A site made of small helix residues, methionines and exposed backbone offers a binder few charges to pair with, so recognition must come largely from close fit and main-chain hydrogen bonds. Here such a site lies on a periplasmic protein from Neisseriaceae, and the binder is a nanobody (VHH). All structures and binding outcomes come from a predictive model, and none has been measured.

Target sequence: MKKALFVLLTASALFANAADKEPQIQSNSSSVTDNAFINSIAAASIGMGAKEPLAISETQANGKQTLIVSGSNGTTCRIPVANNHMTGISCK

Starting nanobody: QVKLEESGGGLVQAGGSLRLSCAASERLSDFDRMAWFRQAPGAEREFVAVIVIGDGNGYYADSVKGRFTISRDNAKVTVYLQMNNLKREDTAVYFCAVFRIDPRRPGFIDSEYWGQGTQVTVSS

The two are predicted to dock like this:
């Protein structure tokens, strides 16, 4: 009886894993609030080497918006933004 | 000098598929990351996808997740973007970029190089 219940729950876990792919963001002090854009920023940063959880902040210089994404591994990505588009990425 | 050449663009009907390729010179075997960006007419350039060349893991912009797949040839530094279920909003010039990470500073981008772009046009 208990084994049959656990089997049914494990089948459901496969779909939960697919739904659990959103990036882990510890903090976001930037002006960006759109969830799809935030997820794209995080995905780009993770792919470039930043490790979750991420911290997102913002700097502006000369009228240009740049997001700063810091990974828990110390990798920091600078992402220039214009009109809600990531126009590049530079990480260190 | 590193050179990148994109190919595989063209005209396709909405709902269709295309596969883009980014071919690099021999020196690109030293690169660690490859990404696709796109620029629609009158818009800013935007991120599409990035692959970690060493392990083949891909990461995607939210707007293309589930429809696009970035991959690499295990024997060569050739990267592909498989684009399925194309939408009119996917119309753009697609650029590939490669990144070298400084071996002395893991995670630090040492250099980057960009291709000239290939046009993708999705008709409704």

Numbering is sequential along each chain, and residues belong to the nanobody unless marked as the target's. Initially, framework residues 44 to 47 lie along the target loop around His85, CDR1 and CDR2 meet the helix around target Gly47, and CDR3 reaches the target's terminal strand. Each trial edits the incumbent, the best design so far.

## Trial 1: position 33

Arg33 to Tyr, in CDR1, is predicted to weaken binding greatly. Arginine hydrogen-bonds to the backbone of target Gly47 and rests against target Met48, whereas the variant cannot be placed reliably. A rigid ring probably cannot reproduce the reach of this flexible, charged donor.

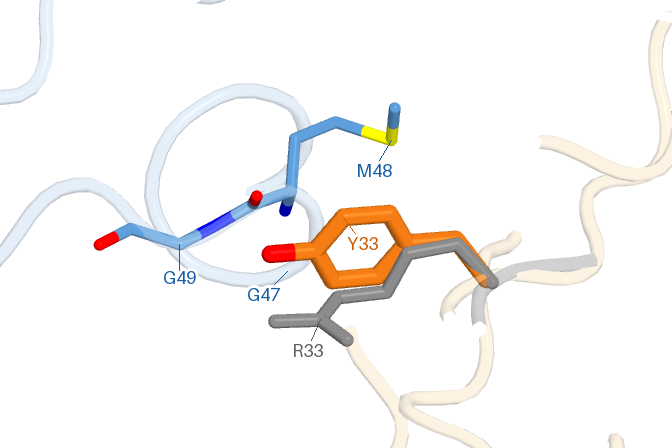
Arg33 to Tyr, laid onto the earlier pose near target Gly47 and Met48, with the old side chain gray, the new orange and target residues blue. Throughout, dashed lines are the polar contacts of just the one model drawn; some don't hold up in repeat predictions, and the text doesn't count them.

## Trial 2: positions 33 and 107

Arg33 to Leu with Gly107 to Ser in CDR3 is also predicted to weaken binding greatly. No dependable pose emerges. Leucine cannot donate arginine's hydrogen bond, and serine adds bulk where glycine skims target Thr75, Cys91 and Lys92. Either could contribute.

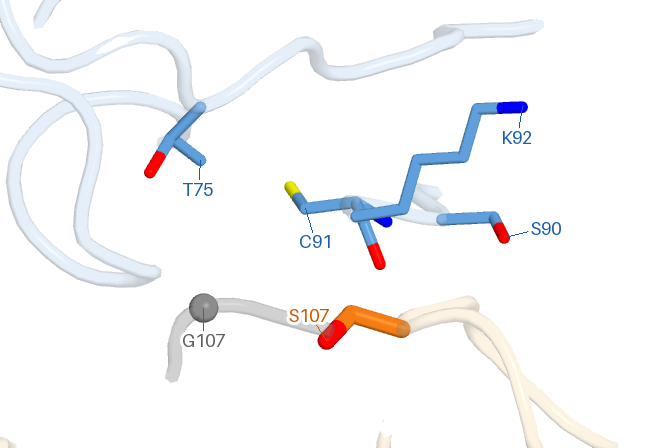
Gly107 to Ser, laid onto the earlier pose near target Thr75, Cys91 and Lys92.

## Trial 3: positions 108 and 109

Two CDR3 edits, Phe108 to Asn and Ile109 to Val, are together predicted to strengthen binding. Asparagine still meets target Lys92. Valine gives up target Met48 but keeps the contact and main-chain hydrogen bond with target Cys91, while Glu44 gains target Asn83. Smaller side chains may sit more comfortably along this strand. Both edits enter the incumbent.

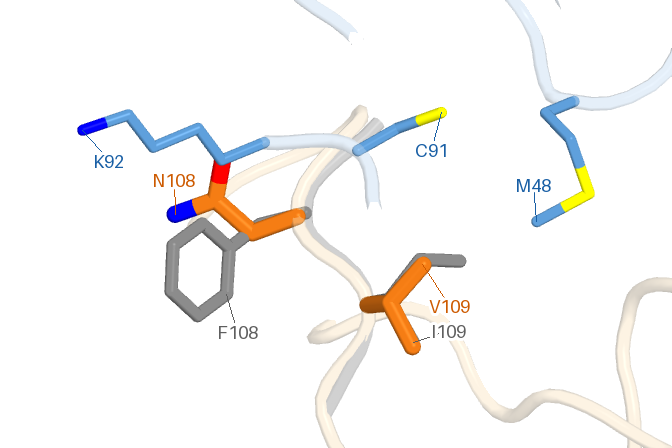
Ile109 to Val and Phe108 to Asn beside target Met48, Cys91 and Lys92.

## Trial 4: position 52

Val52 to Thr, in CDR2, is predicted to strengthen binding and is carried forward. Both side chains only graze target Gly47, and Phe99 gains contact with target Ile89. Threonine keeps valine's shape while adding a hydroxyl, which plausibly suits the exposed backbone nearby.

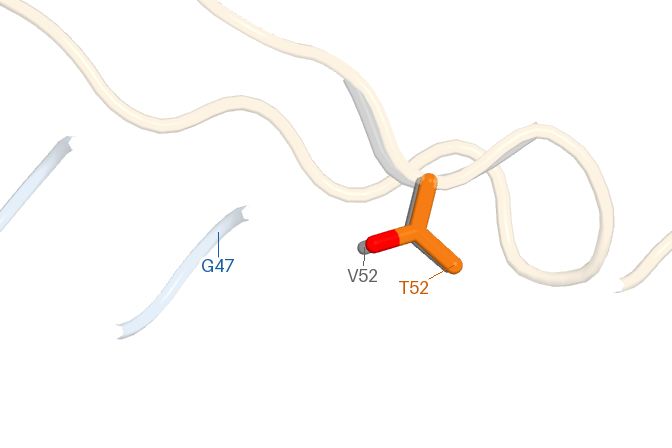
Val52 to Thr beside target Gly47.

## Trial 5: positions 31, 99 and 110

Phe31 to Tyr in CDR1, with Phe99 to Tyr and Asp110 to Glu in CDR3, is predicted to strengthen binding. Tyr99 covers target Met48 and Ile89 as phenylalanine did, and the other positions have no lasting target contact, so the cause is unclear. All three edits are kept. In this incumbent, Thr52 hydrogen-bonds to the backbone of target Gly47, and Gly107 forms a main-chain hydrogen bond with target Lys92.

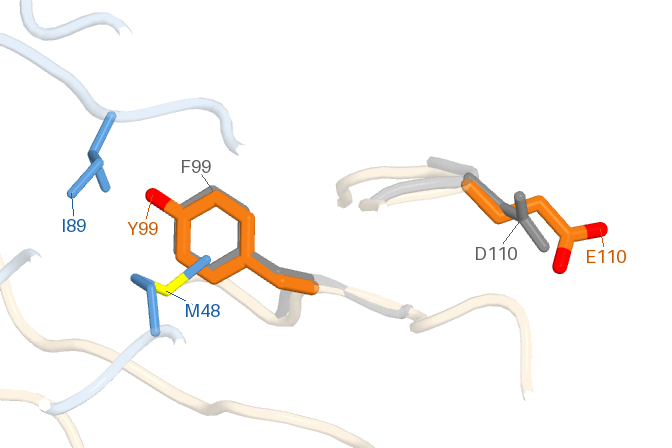
Phe99 to Tyr and Asp110 to Glu, with target Met48 and Ile89.

## Trial 6: positions 50 and 109

For Val50 to Phe in CDR2 with Val109 to Pro, the prediction is much weaker binding. Phenylalanine extends its contact from target Gly47 to Met48. Proline, which lacks an amide hydrogen, loses the bond to target Cys91 and touches Met48 instead. The Thr52 bond and Glu44's contact with target His85 also disappear. Broken strand pairing and crowding at the helix are both plausible causes.

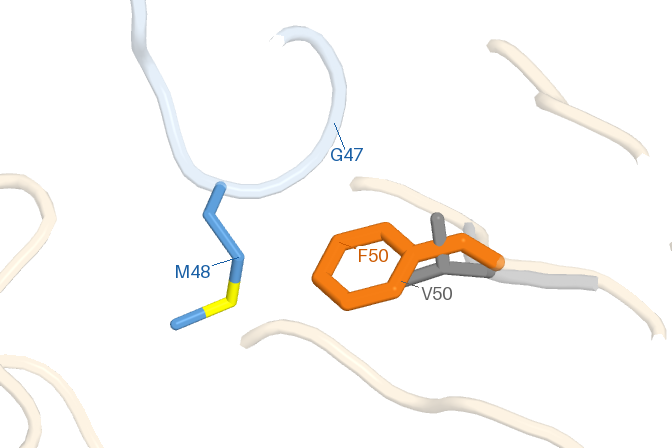
Val50 to Phe near target Gly47 and Met48, with the old binder laid onto the new pose.

## Trial 7: positions 34, 104 and 108

Met34 to Val in CDR1, with Arg104 to Gly and Asn108 to Tyr in CDR3, leaves predicted binding about the same. The first two positions make no consistent target contact, tyrosine keeps target Lys92, and Asp62 gains target Asn39. A ring at 108 seems tolerable in this combination, but the incumbent stays.

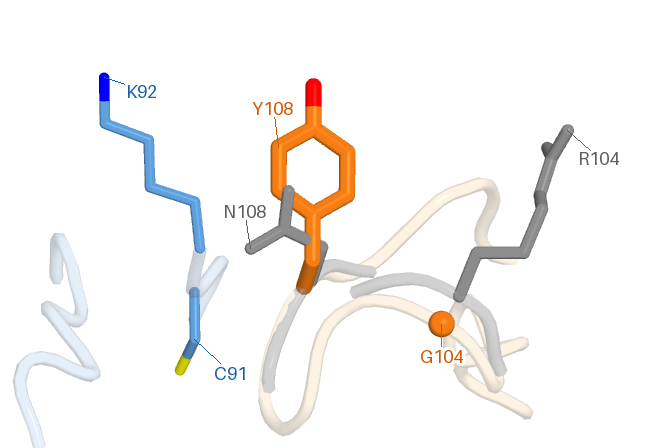
Asn108 to Tyr and Arg104 to Gly, with target Cys91 and Lys92.

## Trial 8: positions 107 and 108

Gly107 to Lys with Asn108 to Gln is predicted to weaken binding. Lysine bonds to the backbone of target Asn73 in place of glycine's bond to target Lys92. Glutamine retains Lys92 and Asp62 gains target Asn39, but Val109 loses its close fit against target Cys91. The loop probably sits less well on the strand.

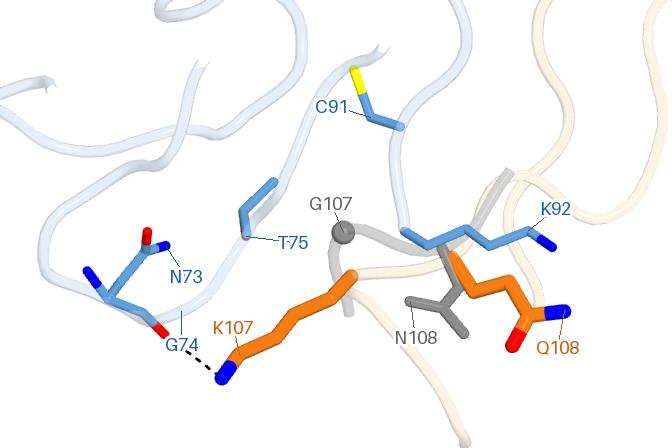
Gly107 to Lys and Asn108 to Gln near target Asn73, Cys91 and Lys92.

## Trial 9: position 108

On its own, Asn108 to Ile is predicted to weaken binding. Both residues touch target Lys92, so the contacts offer no explanation. Isoleucine's branching next to the backbone may suit this loop poorly.

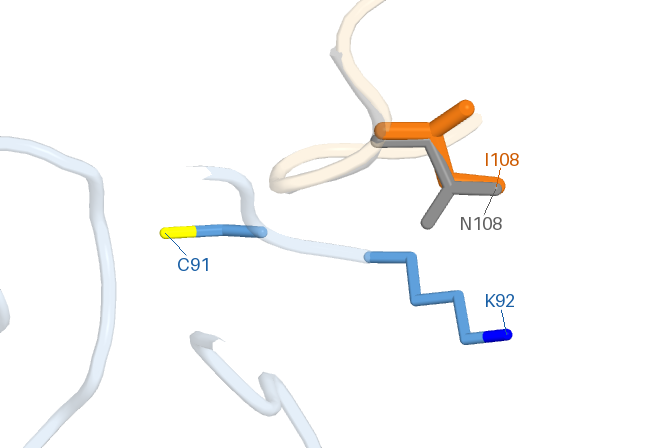
Asn108 to Ile beside target Cys91 and Lys92.

## Trial 10: positions 99, 107 and 109

Combining Tyr99 to Val, Gly107 to Asp and Val109 to Ile is predicted to weaken binding sharply. Val99 reaches target Met48 but no longer Ile89, and positions 107 to 109 all lose their hold on the target strand, including both main-chain bonds. Isoleucine paired with that strand in the starting design, so it is unlikely to be the sole cause.

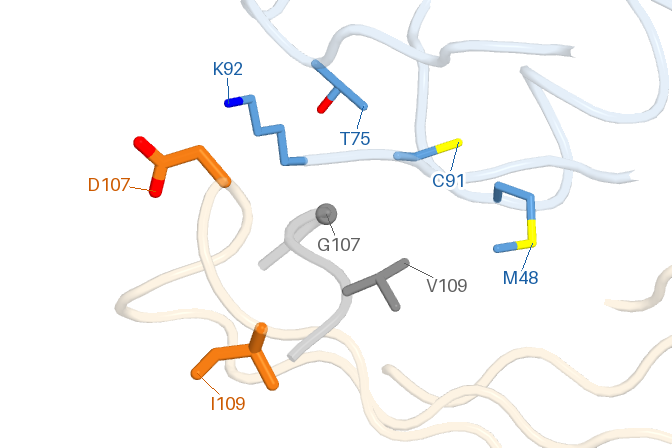
Val109 to Ile and Gly107 to Asp near target Met48, Cys91 and Lys92.

## Trial 11: positions 57, 108 and 109

Asn57 to Ser in CDR2, Asn108 to Phe and Val109 to Ile together give weaker predicted binding. Position 57 stays off the target, and phenylalanine keeps target Lys92. Isoleucine retains the bond to target Cys91 and adds target Met48 and Ser90, while the Thr52 bond is lost. As in trial 3, the predictions favor the smaller pair despite isoleucine's wider contact.

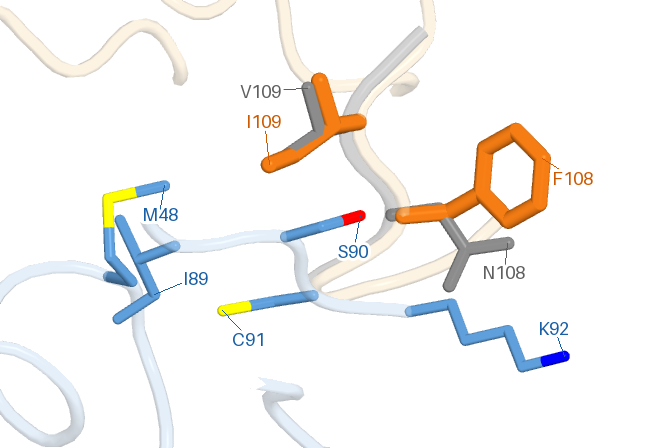
Val109 to Ile and Asn108 to Phe near target Met48, Ser90, Cys91 and Lys92.

## Trial 12: position 59

Tyr59 to Trp, in CDR2, is predicted to leave binding essentially unchanged and is not kept. Either ring lies across target Ala43, Ile46 and Gly47, a shallow helical face that appears to suit a flat side chain.

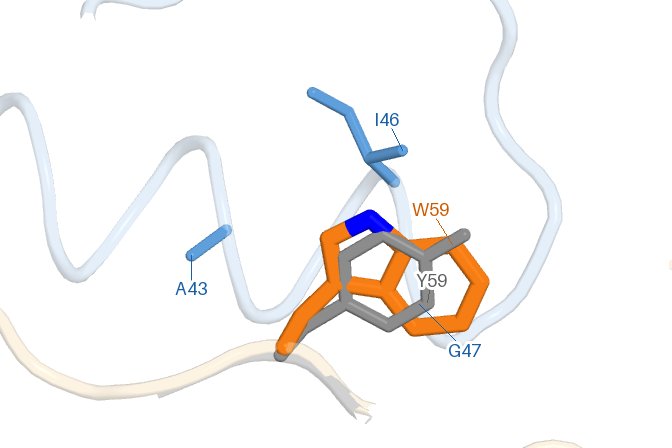
Tyr59 to Trp against target Ala43, Ile46 and Gly47.

## Trial 13: positions 59 and 106

Tyr59 to Val with Pro106 to Thr in CDR3 is predicted to weaken binding substantially. Valine falls short of target Ile46, and threonine only brushes the target. Asp62 gains a hydrogen bond to target Asn39, but Phe47 loses its main-chain bond to target Met86, Phe37 leaves target Thr87, and the Thr52 bond goes. Removing the ring may unsettle the framework, though losing proline's rigidity could also matter.

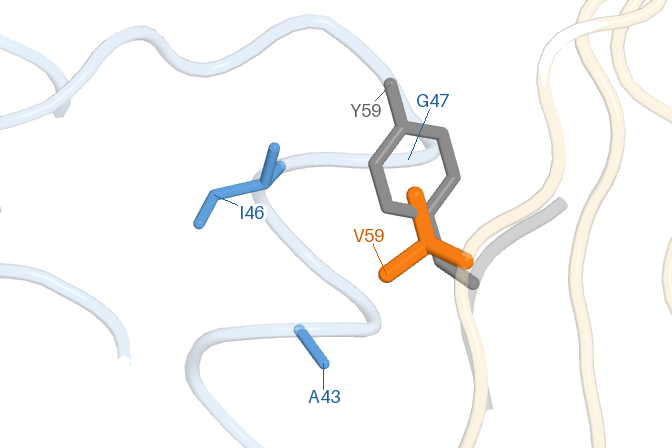
Tyr59 to Val beside target Ala43, Ile46 and Gly47.

## Trial 14: positions 33 and 109

Much weaker binding is predicted for Arg33 to Met with Val109 to Tyr. Methionine keeps target Met48 but cannot bond to target Gly47. Tyrosine still touches target Cys91 but trades the main-chain bond there for a bond to target Ser90. Phe37 loses target Thr87, and Glu44 moves onto it from target Asn83 and His85. The new contacts apparently do not replace the two backbone anchors.

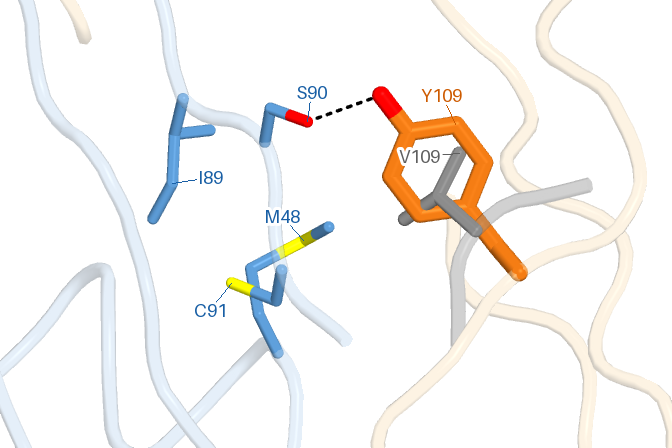
Val109 to Tyr near target Met48, Ser90 and Cys91.

## Trial 15: positions 99, 107 and 112

Tyr99 to Arg, Gly107 to Lys and Glu112 to Asp, all in CDR3, are predicted to weaken binding greatly. Arginine keeps target Met48 but abandons Ile89 to bond with the backbone of target Cys91. Lys107 loses the bond to target Lys92, and Asp112 no longer skims Ile89. The pose shifts, with the same framework changes as in trial 14. A charge may be ill suited to the nonpolar patch under position 99.

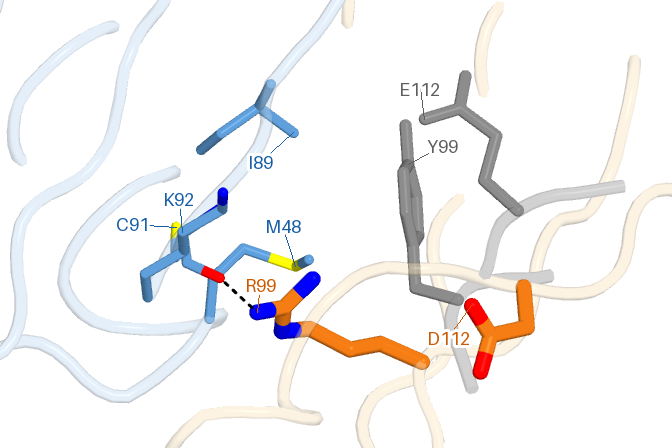
Tyr99 to Arg and Glu112 to Asp near target Met48, Ile89 and Cys91.

## Trial 16: positions 33 and 106

Arg33 to Lys with Pro106 to Leu makes little difference to predicted binding, and the incumbent stays. Lysine preserves both the bond to target Gly47 and the contact with target Met48, suggesting that another long, positive donor can serve. Leucine, like proline, only grazes target Thr75. The Thr52 bond disappears, so it seems dispensable here.

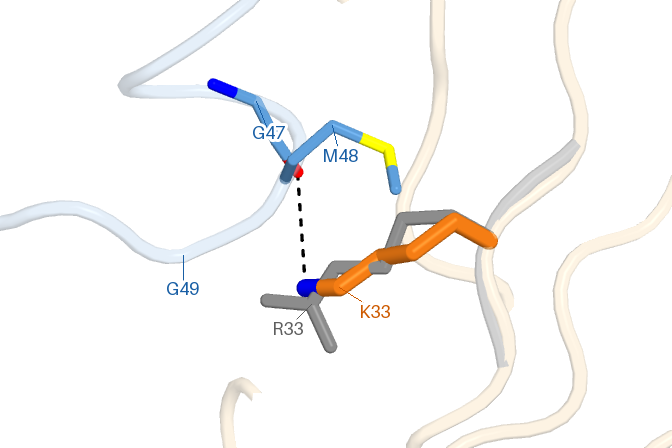
Arg33 to Lys beside target Gly47, Met48 and Gly49.

## The final design

The best design comes from trial 5 and carries Tyr31, Thr52, Tyr99, Asn108, Val109 and Glu110. It is predicted to bind far more strongly than the start, with a confidently modelled interface.

Final nanobody: QVKLEESGGGLVQAGGSLRLSCAASERLSDYDRMAWFRQAPGAEREFVAVITIGDGNGYYADSVKGRFTISRDNAKVTVYLQMNNLKREDTAVYFCAVYRIDPRRPGNVESEYWGQGTQVTVSS

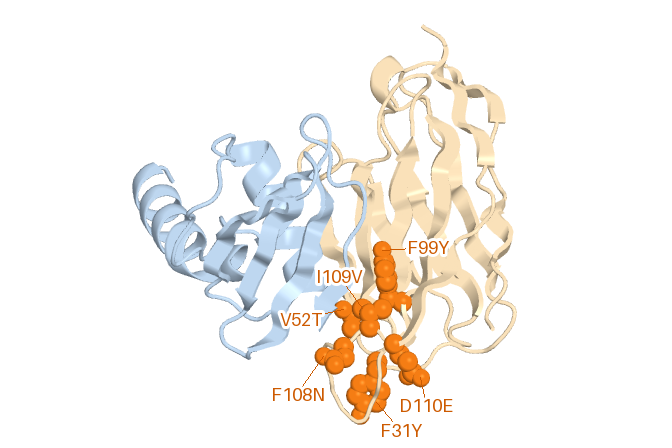
The final complex, with the target pale blue, the binder pale orange and side chains that differ from the start as orange spheres.

## What this target wants

At the target helix, the predictions favor a long, positive donor at 33, Arg or Lys, for the backbone of target Gly47. They also favor threonine over valine at 52 and aromatic rings at 59 and 99, the latter spanning target Met48 and Ile89.

Along the target's terminal strand, they favor Gly107, Asn108 and Val109, with main-chain bonds to target Lys92 and Cys91. Framework residues Phe37, Glu44, Arg45, Glu46 and Phe47 hold the target loop and Asp62 meets the helix, although no edit tests them.

The predictions disfavor uncharged residues at 33 and isoleucine at 108. On the evidence of combined edits only, they also disfavor a bulky residue at 50, loss of the ring at 59 or 99, side chains at 107, and proline or tyrosine at 109. Preserving the strand pairing appears to matter more than adding side-chain contact.